Designing an antibody against a HicA family toxin

A tyrosine in a loop is the only aromatic residue at the site we are studying. The target is a bacterial addiction module toxin of the HicA family, and the binder is an antibody Fv. Every structure and binding outcome here comes from prediction rather than measurement.

Target: MTQLPLLSGREIIKTLARAGYYEVRQRGSHIRLRHKTRRPVTVPNYPTVSRGLLSKILRETEITVAEFADLL

Starting design: VH: QVQLVQSGAEVKKPGASVKVSCKASGYTFTNYIINWMRQAPGQGLEWMGWILFEDGSATYADKFQGRVTFTLDTSISTAYMELSRLRSDDTAVYYCARLFGKGNSKALDYWGQGTLVTVSS VL: DVVMTQSPLSLPVTLGQPASISCRSSQSLRFKKGYIRLHWYLQKPGQSPQLLIYLVSKRYSGVPDRFSGSGSGTDFTLKISRVEAEDVGVYYCMQAMFAPLTFGQGTKLEIK

The predicted pose of the binder on its target:
């Protein structure tokens, strides 16, 4: 199983952008992203995003850990 | 000037709980993280986890999951660490430290002075 | 968990002489083209740890230039070009690439 490093919200958003996500709005620290065919997702722009929250984001986007690691 | 000031030393019996405070003062950054470490006598440093000031979310090292709780009182810029069901091998100096903001380094630049917690019967 | 292994654990040094401390990680700290989050701390007797070197080789503010860091992948080194009395203490490496954050065992530097 691929282990991901500690990531900031900005790093996650940048990686999701490489998967075709784009920012549509920001509400406080939370950034809403959309995709042409995938489910929308919200990413908090925290300096460090917890492992559990990243797992939730990957589940909502239906991106595997391995796919996400390849896009980093 | 950034400063982290911790509460004073504690002596506890096995089975009790201890709550250590860590007050941040000086220039306060939005979205910073307080980390908690401990150091048993004559031993090295051990990371216990962190808490994010922005939303109070905490991450705990697996070893402490279920026994440690991090909380905040943002109105007084204070983080707390509570460790329950204390054992003699919990005797240690407990430190809080701030995440260094430069270059996404996740280094720890400011440390509290430490709080000695002694667990003895 | 990433295990950080320091060598030596005890380092007696003659005042004015160089010192070198090794830190090895159980897995590579390089992930893609990102930063290597390997840091060095000094804990002087009776004090809290203080940051010396961050991101392998960058000196923290106020740290004398006799301290330098280097390395890559799994092998990292802290060097002190000329040891001074104020350098006495325990040196720790720490990785912050992966949770949990992990420290080396420490290297106790003493003047002999």
């Amino acid at each position: 199983m691929t282990q991901l490093p500690l990531l900031s919200g900005r790093e996650i958003i940048k990686t999701l952008a490489r998967a075709g996500y784009y920012e549509v709005r920001q509400r406080g620290s939370h950034i809403r992203l959309r995709h042409k065919t995938r489910r929308p997702v919200t990413v908090p722009n925290y300096p460090t995003v917890s492992r559990g929250l990243l797992s939730k984001i990957l589940r909502e986007t239906e991106i595997t850990v391995a796919e996400f690691a390849d896009l980093l | 000037q950034v400063q982290l000031v911790q509460s004073g030393a504690e002596v506890k019996k096995p089975g009790a709980s201890v709550k250590v405070s860590c007050k941040a003062s000086g220039y306060t950054f939005t979205n910073y993280i307080i980390n908690w470490m401990r150091q048993a006598p004559g031993q090295g440093l051990e990371w216990m986890g962190w808490i994010l000031f922005e939303d109070g979310s905490a991450t705990y090292a697996d070893k402490f999951q279920g026994r440690v709780t991090f909380t905040l009182d943002t109105s007084i810029s204070t983080a707390y660490m509570e460790l329950s069901r204390l054992r003699s091998d919990d005797t240690a100096v407990y430190y809080c430290a701030r995440l260094f903001g430069k270059g996404n380094s996740k280094a720890l630049d400011y440390w509290g002075q430490g709080t000695l917690v002694t667990v003895s019967s | 968990d990433v295990v950080m292994t320091q060598s030596p654990l005890s380092l007696p040094v003659t005042l004015g002489q160089p010192a070198s401390i090794s830190c090895r990680s159980s897995q590579s700290l390089r992930f893609k083209k990102g930063y290597i989050r390997l840091h060095w701390y000094l804990q002087k007797p009776g004090q809290s740890p203080q940051l010396l070197i961050y991101l392998v080789s960058k000196r923290y503010s106020g740290v004398p230039d006799r301290f330098s860091g280097s390395g890559s992948g799994t092998d990292f080194t802290l060097k002190i070009s000329r040891v001074e009395a104020e350098d006495v203490g325990v040196y720790y490496c720490m990785q912050a690439m992966f949770a949990p954050l992990t420290f080396g065992q420490g290297t106790k530097l003493e003047i002999k």

H: and L: mark the antibody's heavy and light chains, target residues have no prefix, and numbering is sequential along each chain. Each round mutates the best design so far, the reference, which changes only where stated.

Q: H:L52 in CDR-H2 rests against Y46, L:A99 in CDR-L3 grazes Q3, L6 and R51, and H:G56 and L:Y60 make no lasting contact. Do H:L52N, H:G56S, L:Y60F and L:A99L improve complementarity?

A: No, predicted binding worsens. The variant cannot be placed reliably, so contacts offer no explanation.

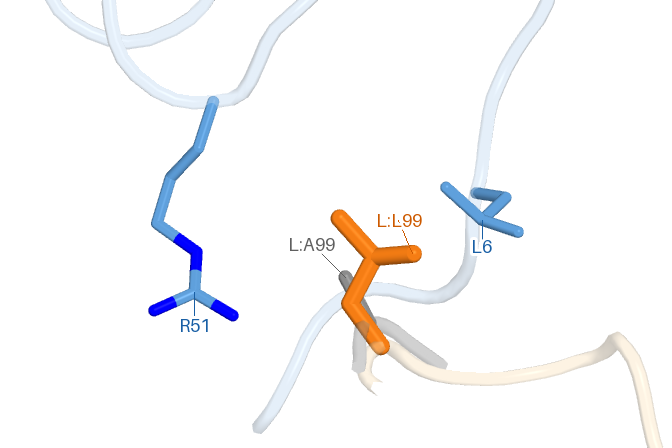
L:A99L is shown near L6 and R51, with the old side chain gray, the new one orange and target residues blue. Throughout, dashed lines are the polar contacts of just the one model drawn; the text follows the consensus of the predictions, so the two can differ.

Q: In CDR-L1, L:F31 lies against P5 and L72, L:K32 skims the target's C-terminus, and L:R37 hydrogen-bonds to the L6 backbone and salt-bridges E11. Does a variant with L:F31D, L:K32Y and L:R37G bind more tightly?

A: No, far less tightly in the prediction, with no trustworthy pose. Removing both an aromatic contact and a charged anchor is a plausible cause.

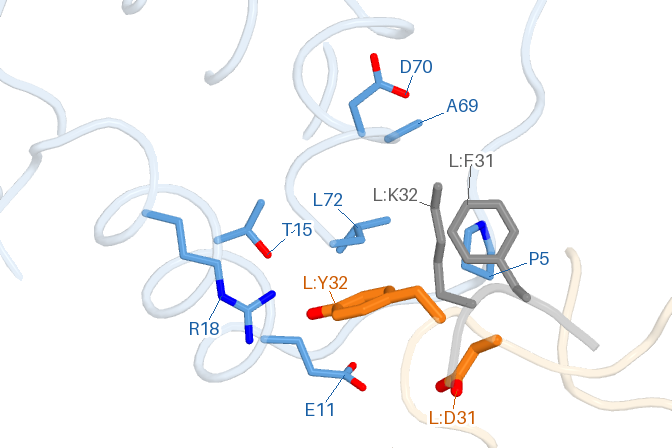
L:K32Y and L:F31D are laid onto the reference pose near P5, E11 and L72.

Q: H:E54 in CDR-H2 touches Y46. In CDR-H3, H:N104 hydrogen-bonds to E11, while H:K106 touches L6 and bonds to T48 and the P47 backbone. Would H:E54Q, H:N104D and H:K106M, with L:F31Y beside P5 and L72, impair recognition?

A: No, predicted recognition improves, and this becomes the reference. H:M106 nestles against L6, L7 and T48, and L:Y31 adds A69. H:D104 hydrogen-bonds to S8 despite the nearby negative E11, while H:Q54 only brushes its neighbours. Methionine probably suits the leucines, though no mutation can be singled out.

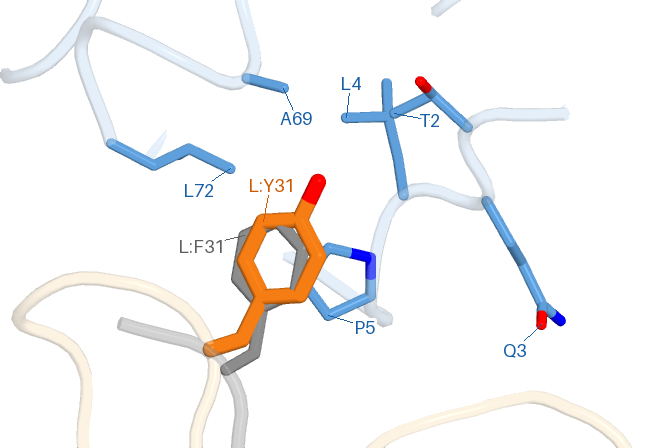
L:F31Y is shown with P5, A69 and L72.

Q: H:I33 in CDR-H1 touches P47 and T48, H:L52 meets Y46, and L:R37 holds L6 and E11. Do H:I33V, H:L52N and L:R37K leave binding intact?

A: Yes, and predicted binding improves greatly, so all three carry forward. L:K37 keeps both interactions, H:V33 keeps P47, and H:N52 eases off Y46. In CDR-L1, L:K32 gains a backbone hydrogen bond with L72 and L:K33 reaches R18. Together, the smaller side chains may let the antibody settle better.

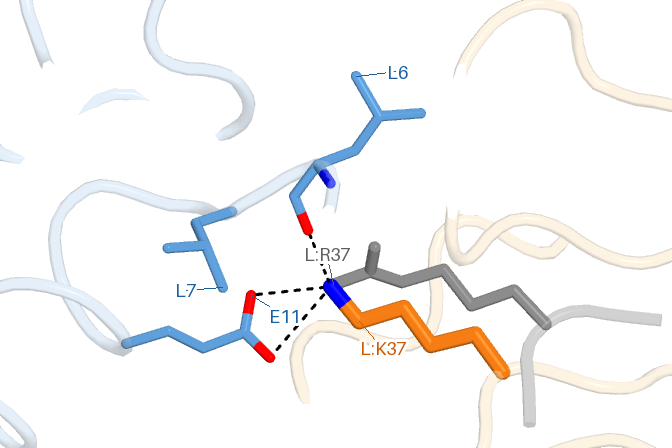
L:R37K appears beside L6, L7 and E11.

Q: L:M97 in CDR-L3 pairs its backbone with that of L6. Is L:M97F likely to strengthen binding?

A: No, it is predicted to weaken it. The bond survives and the ring reaches P5, but L:Y31 loses P5 and Q3, and H:M106 loses L6. The ring seems to displace useful neighbours.

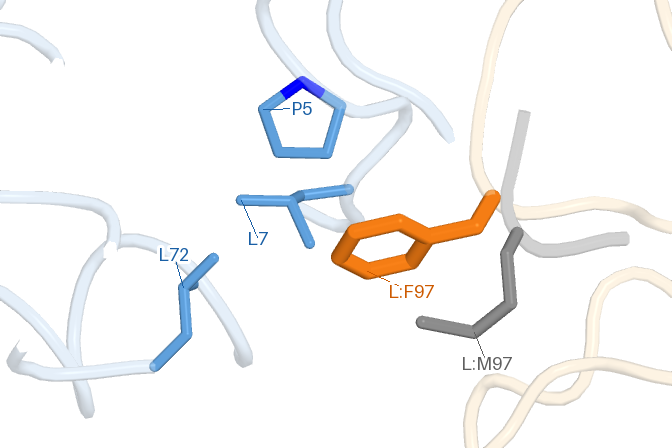
L:M97F is shown with P5, L7 and L72.

Q: H:V33 touches P47, H:Q54 touches Y46, and L:G34 in CDR-L1 shares a backbone bond with L72. Do H:V33G, H:Q54Y and L:G34D improve the fit?

A: No, modelled binding worsens sharply. H:Y54 spreads over S29, Y46 and P47, but H:G33 and L:D34 hold nothing steadily, and CDR-L1 loses its backbone bonds to L72. Those losses probably outweigh the added packing.

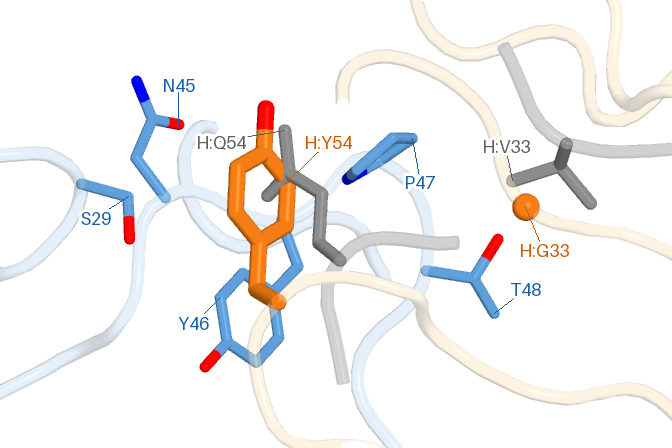
H:Q54Y and H:V33G appear near S29, Y46, P47 and T48.

Q: H:Q54 meets Y46, L:Y31 touches P5 and L72 and bonds to the Q3 backbone, and L:K32 bonds to L72. Do H:Q54F, L:Y31F and L:K32Y give tighter binding?

A: No, predicted binding is much looser. H:F54 adds S29 and P47, but the bonds from L:Y31 and L:K32 vanish, and L:K33 leaves R18. A disturbed CDR-L1 may again be responsible.

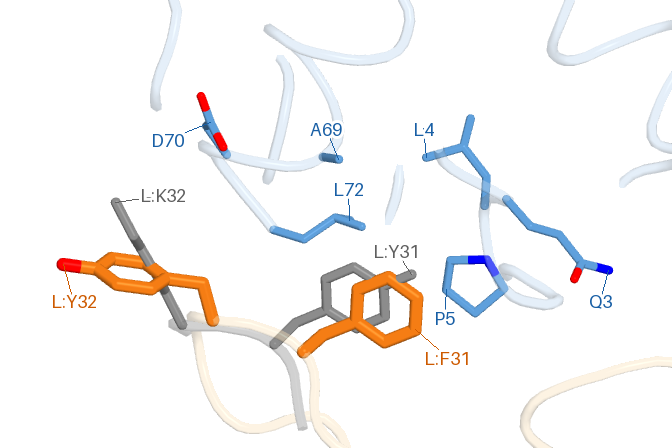
L:Y31F and L:K32Y are shown with Q3, P5, D70 and L72.

Q: L:K33 touches R18 and pairs backbones with L72, L:K37 holds L6 and E11, and L:A99 rests on L6. Do L:K33N, L:K37R and L:A99L preserve binding?

A: No, they impair predicted binding. L:R37 and L:L99 keep those contacts, but neither L:N33 nor L:K32 bonds to the L72 backbone, which may explain the decline.

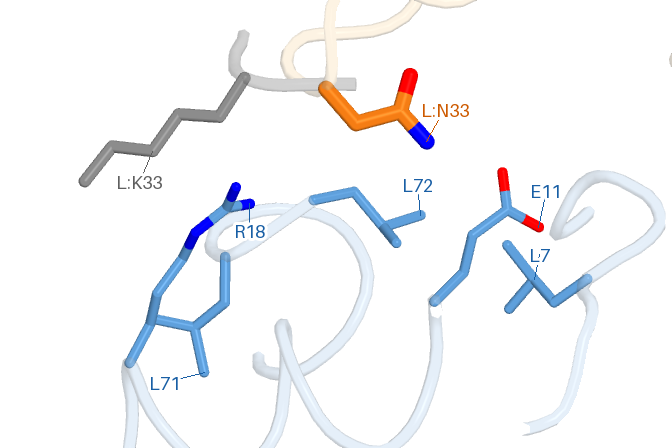
L:K33N appears near E11, R18 and L72.

Q: H:N52 grazes Y46 and T48, H:M106 touches L6, L7 and T48, and L:F98 in CDR-L3 covers Q3, L4 and P5. Are H:N52Q, H:M106I and L:F98Y likely to strengthen binding?

A: No, the prediction is about neutral, and the reference stays. H:Q52 hydrogen-bonds to T48, H:I106 retains only L6, and L:Y98 covers the same stretch. Gains and losses may cancel.

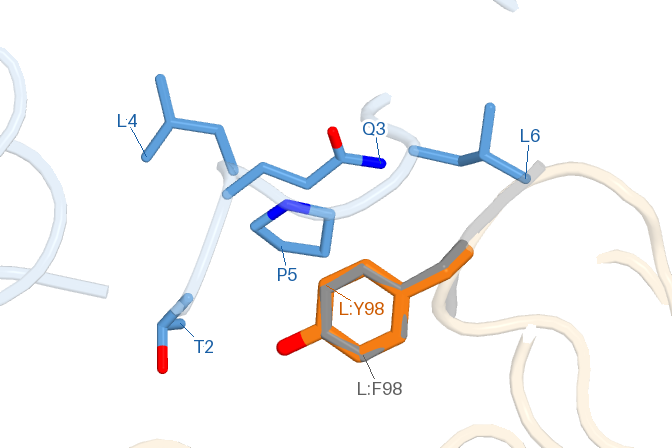
L:F98Y is shown beside Q3, L4 and P5.

Q: H:D55 in CDR-H2 touches Y46, L:Y35 in CDR-L1 has no steady partner, and L:F98 spans Q3 to P5. Do H:D55Y, L:Y35Q and L:F98V improve complementarity?

A: No, computed binding worsens. H:Y55 still meets Y46 and L:Q35 remains free, but L:V98 reaches only Q3. Valine is probably too small to replace the ring.

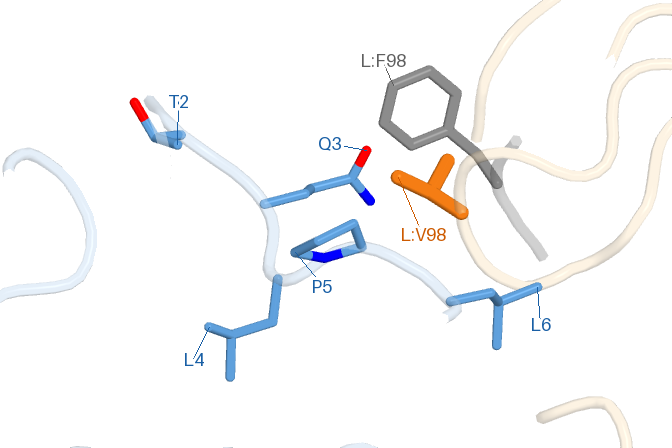
L:F98V appears with Q3, L4 and P5.

Q: L:K33 lies against R18 and L72, pairing backbones with the latter. Does the L:K33L variant bind more tightly than the reference?

A: No, it is predicted to bind less tightly. Leucine adds K14 and T15, yet the L72 bond disappears, as does the bond from L:Y31 to Q3. As with asparagine here, the loop's backbone may be less well placed.

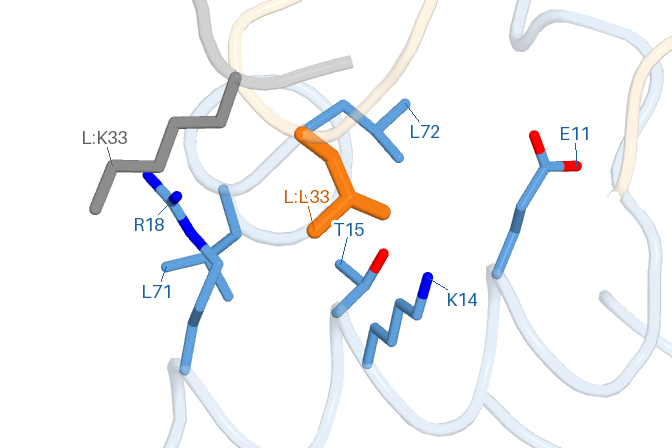
L:K33L is shown with K14, T15, R18 and L72.

Q: H:W50 in CDR-H2 presses on L6 and T48, L:K37 holds L6 and E11, and L:F98 covers Q3 to P5. H:W50T, L:K37I and L:F98W would impair recognition: true or false?

A: True, predicted recognition suffers badly, and no dependable pose emerges. Threonine lacks tryptophan's broad face and isoleucine cannot form a salt bridge, so both are suspects, as is the enlarged ring.

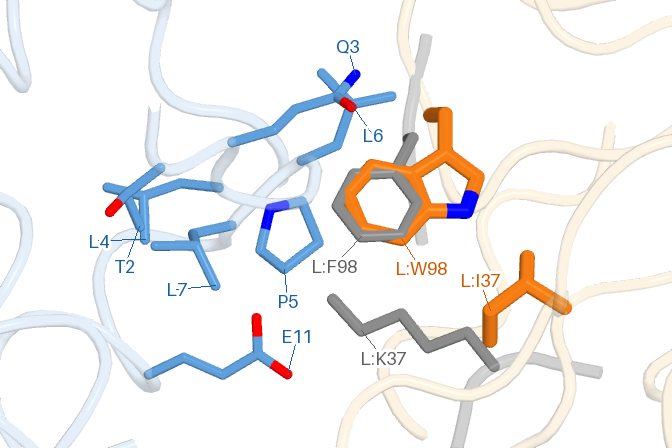
L:F98W and L:K37I appear near Q3, P5, L6 and E11.

Q: H:M106 touches L6, L7 and T48, L:K32 bonds to L72, and L:F98 spans Q3 to P5. Do H:M106N, L:K32Y and L:F98L leave binding intact?

A: No, modelled binding falls steeply. L:Y32 finds L7 and hydrogen-bonds to E11, but H:N106 merely brushes L6 and L:L98 keeps only Q3. Lost nonpolar cover on the target's N-terminal loop is a likely cause.

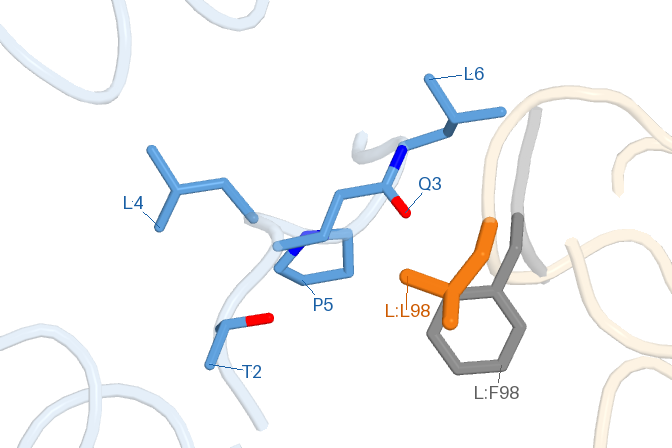
L:F98L is shown with Q3, L4 and P5.

Q: L:G34 has no side chain and bonds through its backbone to L72. Is L:G34L likely to strengthen binding?

A: Yes, predicted binding strengthens, and this becomes the reference. Leucine gives up that bond to lie against P5, L7 and E11. Filling this partly nonpolar space apparently also outweighs losing the L:Y31 and L:K32 hydrogen bonds and the packing of L:K33 on R18.

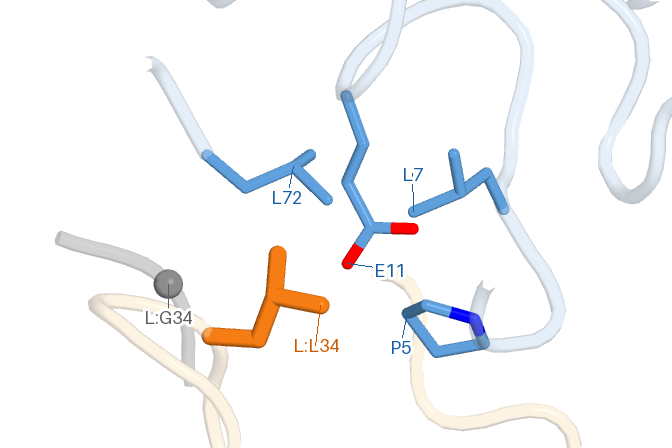
L:G34L appears among P5, L7, E11 and L72.

Q: H:D104 now hydrogen-bonds to S8 and salt-bridges R10, close to E11. Does H:D104E improve complementarity?

A: No, predicted binding worsens. Glutamate touches R10 and E11 but makes neither bond. Its charge is the same, so the extra length probably misplaces the carboxylate.

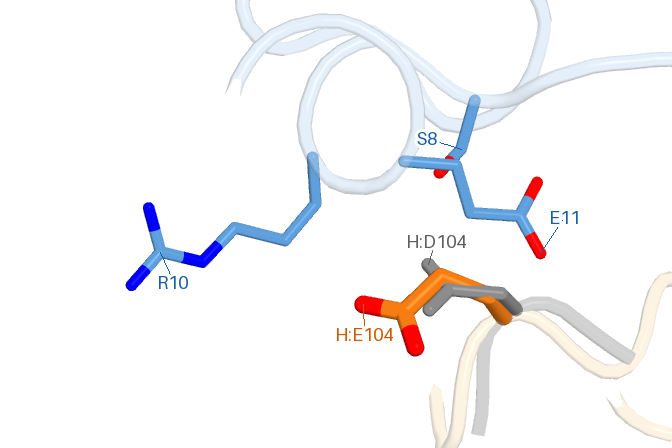
H:D104E is shown with S8, R10 and E11.

Q: H:Q54 touches Y46, L:Y31 meets P5 and L72, and L:L34 rests on P5, L7 and E11. Do H:Q54P, L:Y31F and L:L34R tighten binding?

A: No, computed binding is far weaker. L:R34 bonds to L6 and E11, and H:P54 and L:F31 gain neighbours. However, L:R34 leaves L7, and L:K33 loses its L72 bond. Arginine may crowd the positive L:K37, although the contacts do not clearly explain so large a drop.

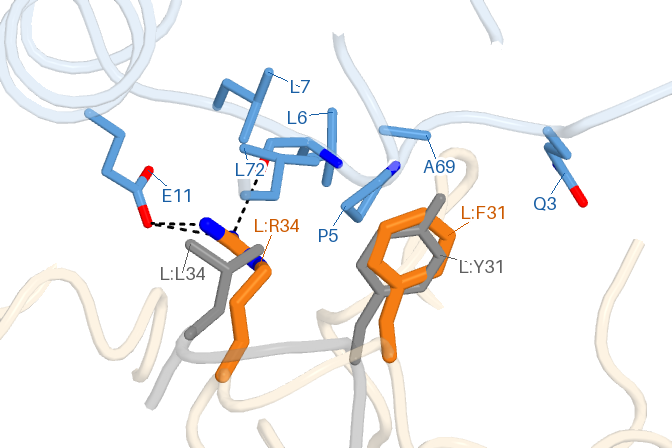
L:Y31F and L:L34R appear near P5, L7, E11 and L72.

Q: L:A96 in CDR-L3 only grazes L6. Is it true that L:A96S would impair recognition?

A: Not true; predicted recognition stays about steady, and the reference is kept. Serine also just skims L6, suggesting that either small side chain fits.

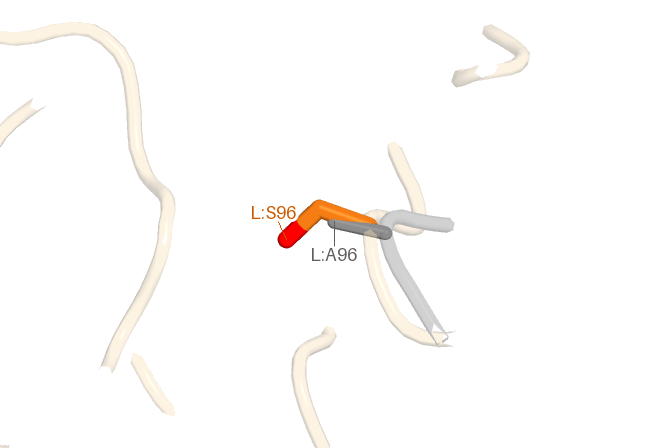
L:A96S is shown with no target residue close enough to draw.

The best design overall comes from the L:G34L round and also carries H:I33V, H:L52N, H:E54Q, H:N104D, H:K106M, L:F31Y and L:R37K. It is predicted to bind far better than the start, with moderate confidence in its interface.

Final design: VH: QVQLVQSGAEVKKPGASVKVSCKASGYTFTNYVINWMRQAPGQGLEWMGWINFQDGSATYADKFQGRVTFTLDTSISTAYMELSRLRSDDTAVYYCARLFGKGDSMALDYWGQGTLVTVSS VL: DVVMTQSPLSLPVTLGQPASISCRSSQSLRYKKLYIKLHWYLQKPGQSPQLLIYLVSKRYSGVPDRFSGSGSGTDFTLKISRVEAEDVGVYYCMQAMFAPLTFGQGTKLEIK

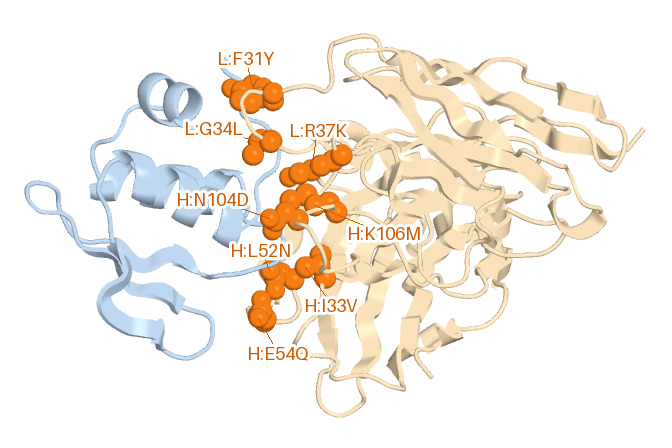
The final complex shows the target in pale blue and the binder in pale orange, with mutated side chains as orange spheres.

What does this target want? The predictions favor nonpolar cover along Q3 to L7, from L:L34, H:M106, H:W50 and rings at L:Y31 and L:F98. Only the leucine's benefit is shown in isolation. They also favor well-placed charges, with L:K37 holding E11 and the L6 backbone, and the short H:D104 meeting S8 and R10. Backbone bonds from L:M97 to L6 and from L:K33 to L72 complete the grip, with H:V33 against P47.

The predictions argue against phenylalanine at L:M97, leucine at L:K33 and glutamate at H:D104. Less certainly, since these come in combinations, they disfavor smaller aliphatic residues at L:F98, charges at L:L34, tyrosine at L:K32 and an uncharged replacement for L:K37. Extra packing around Y46 does not rescue designs whose CDR-L1 loses its hold.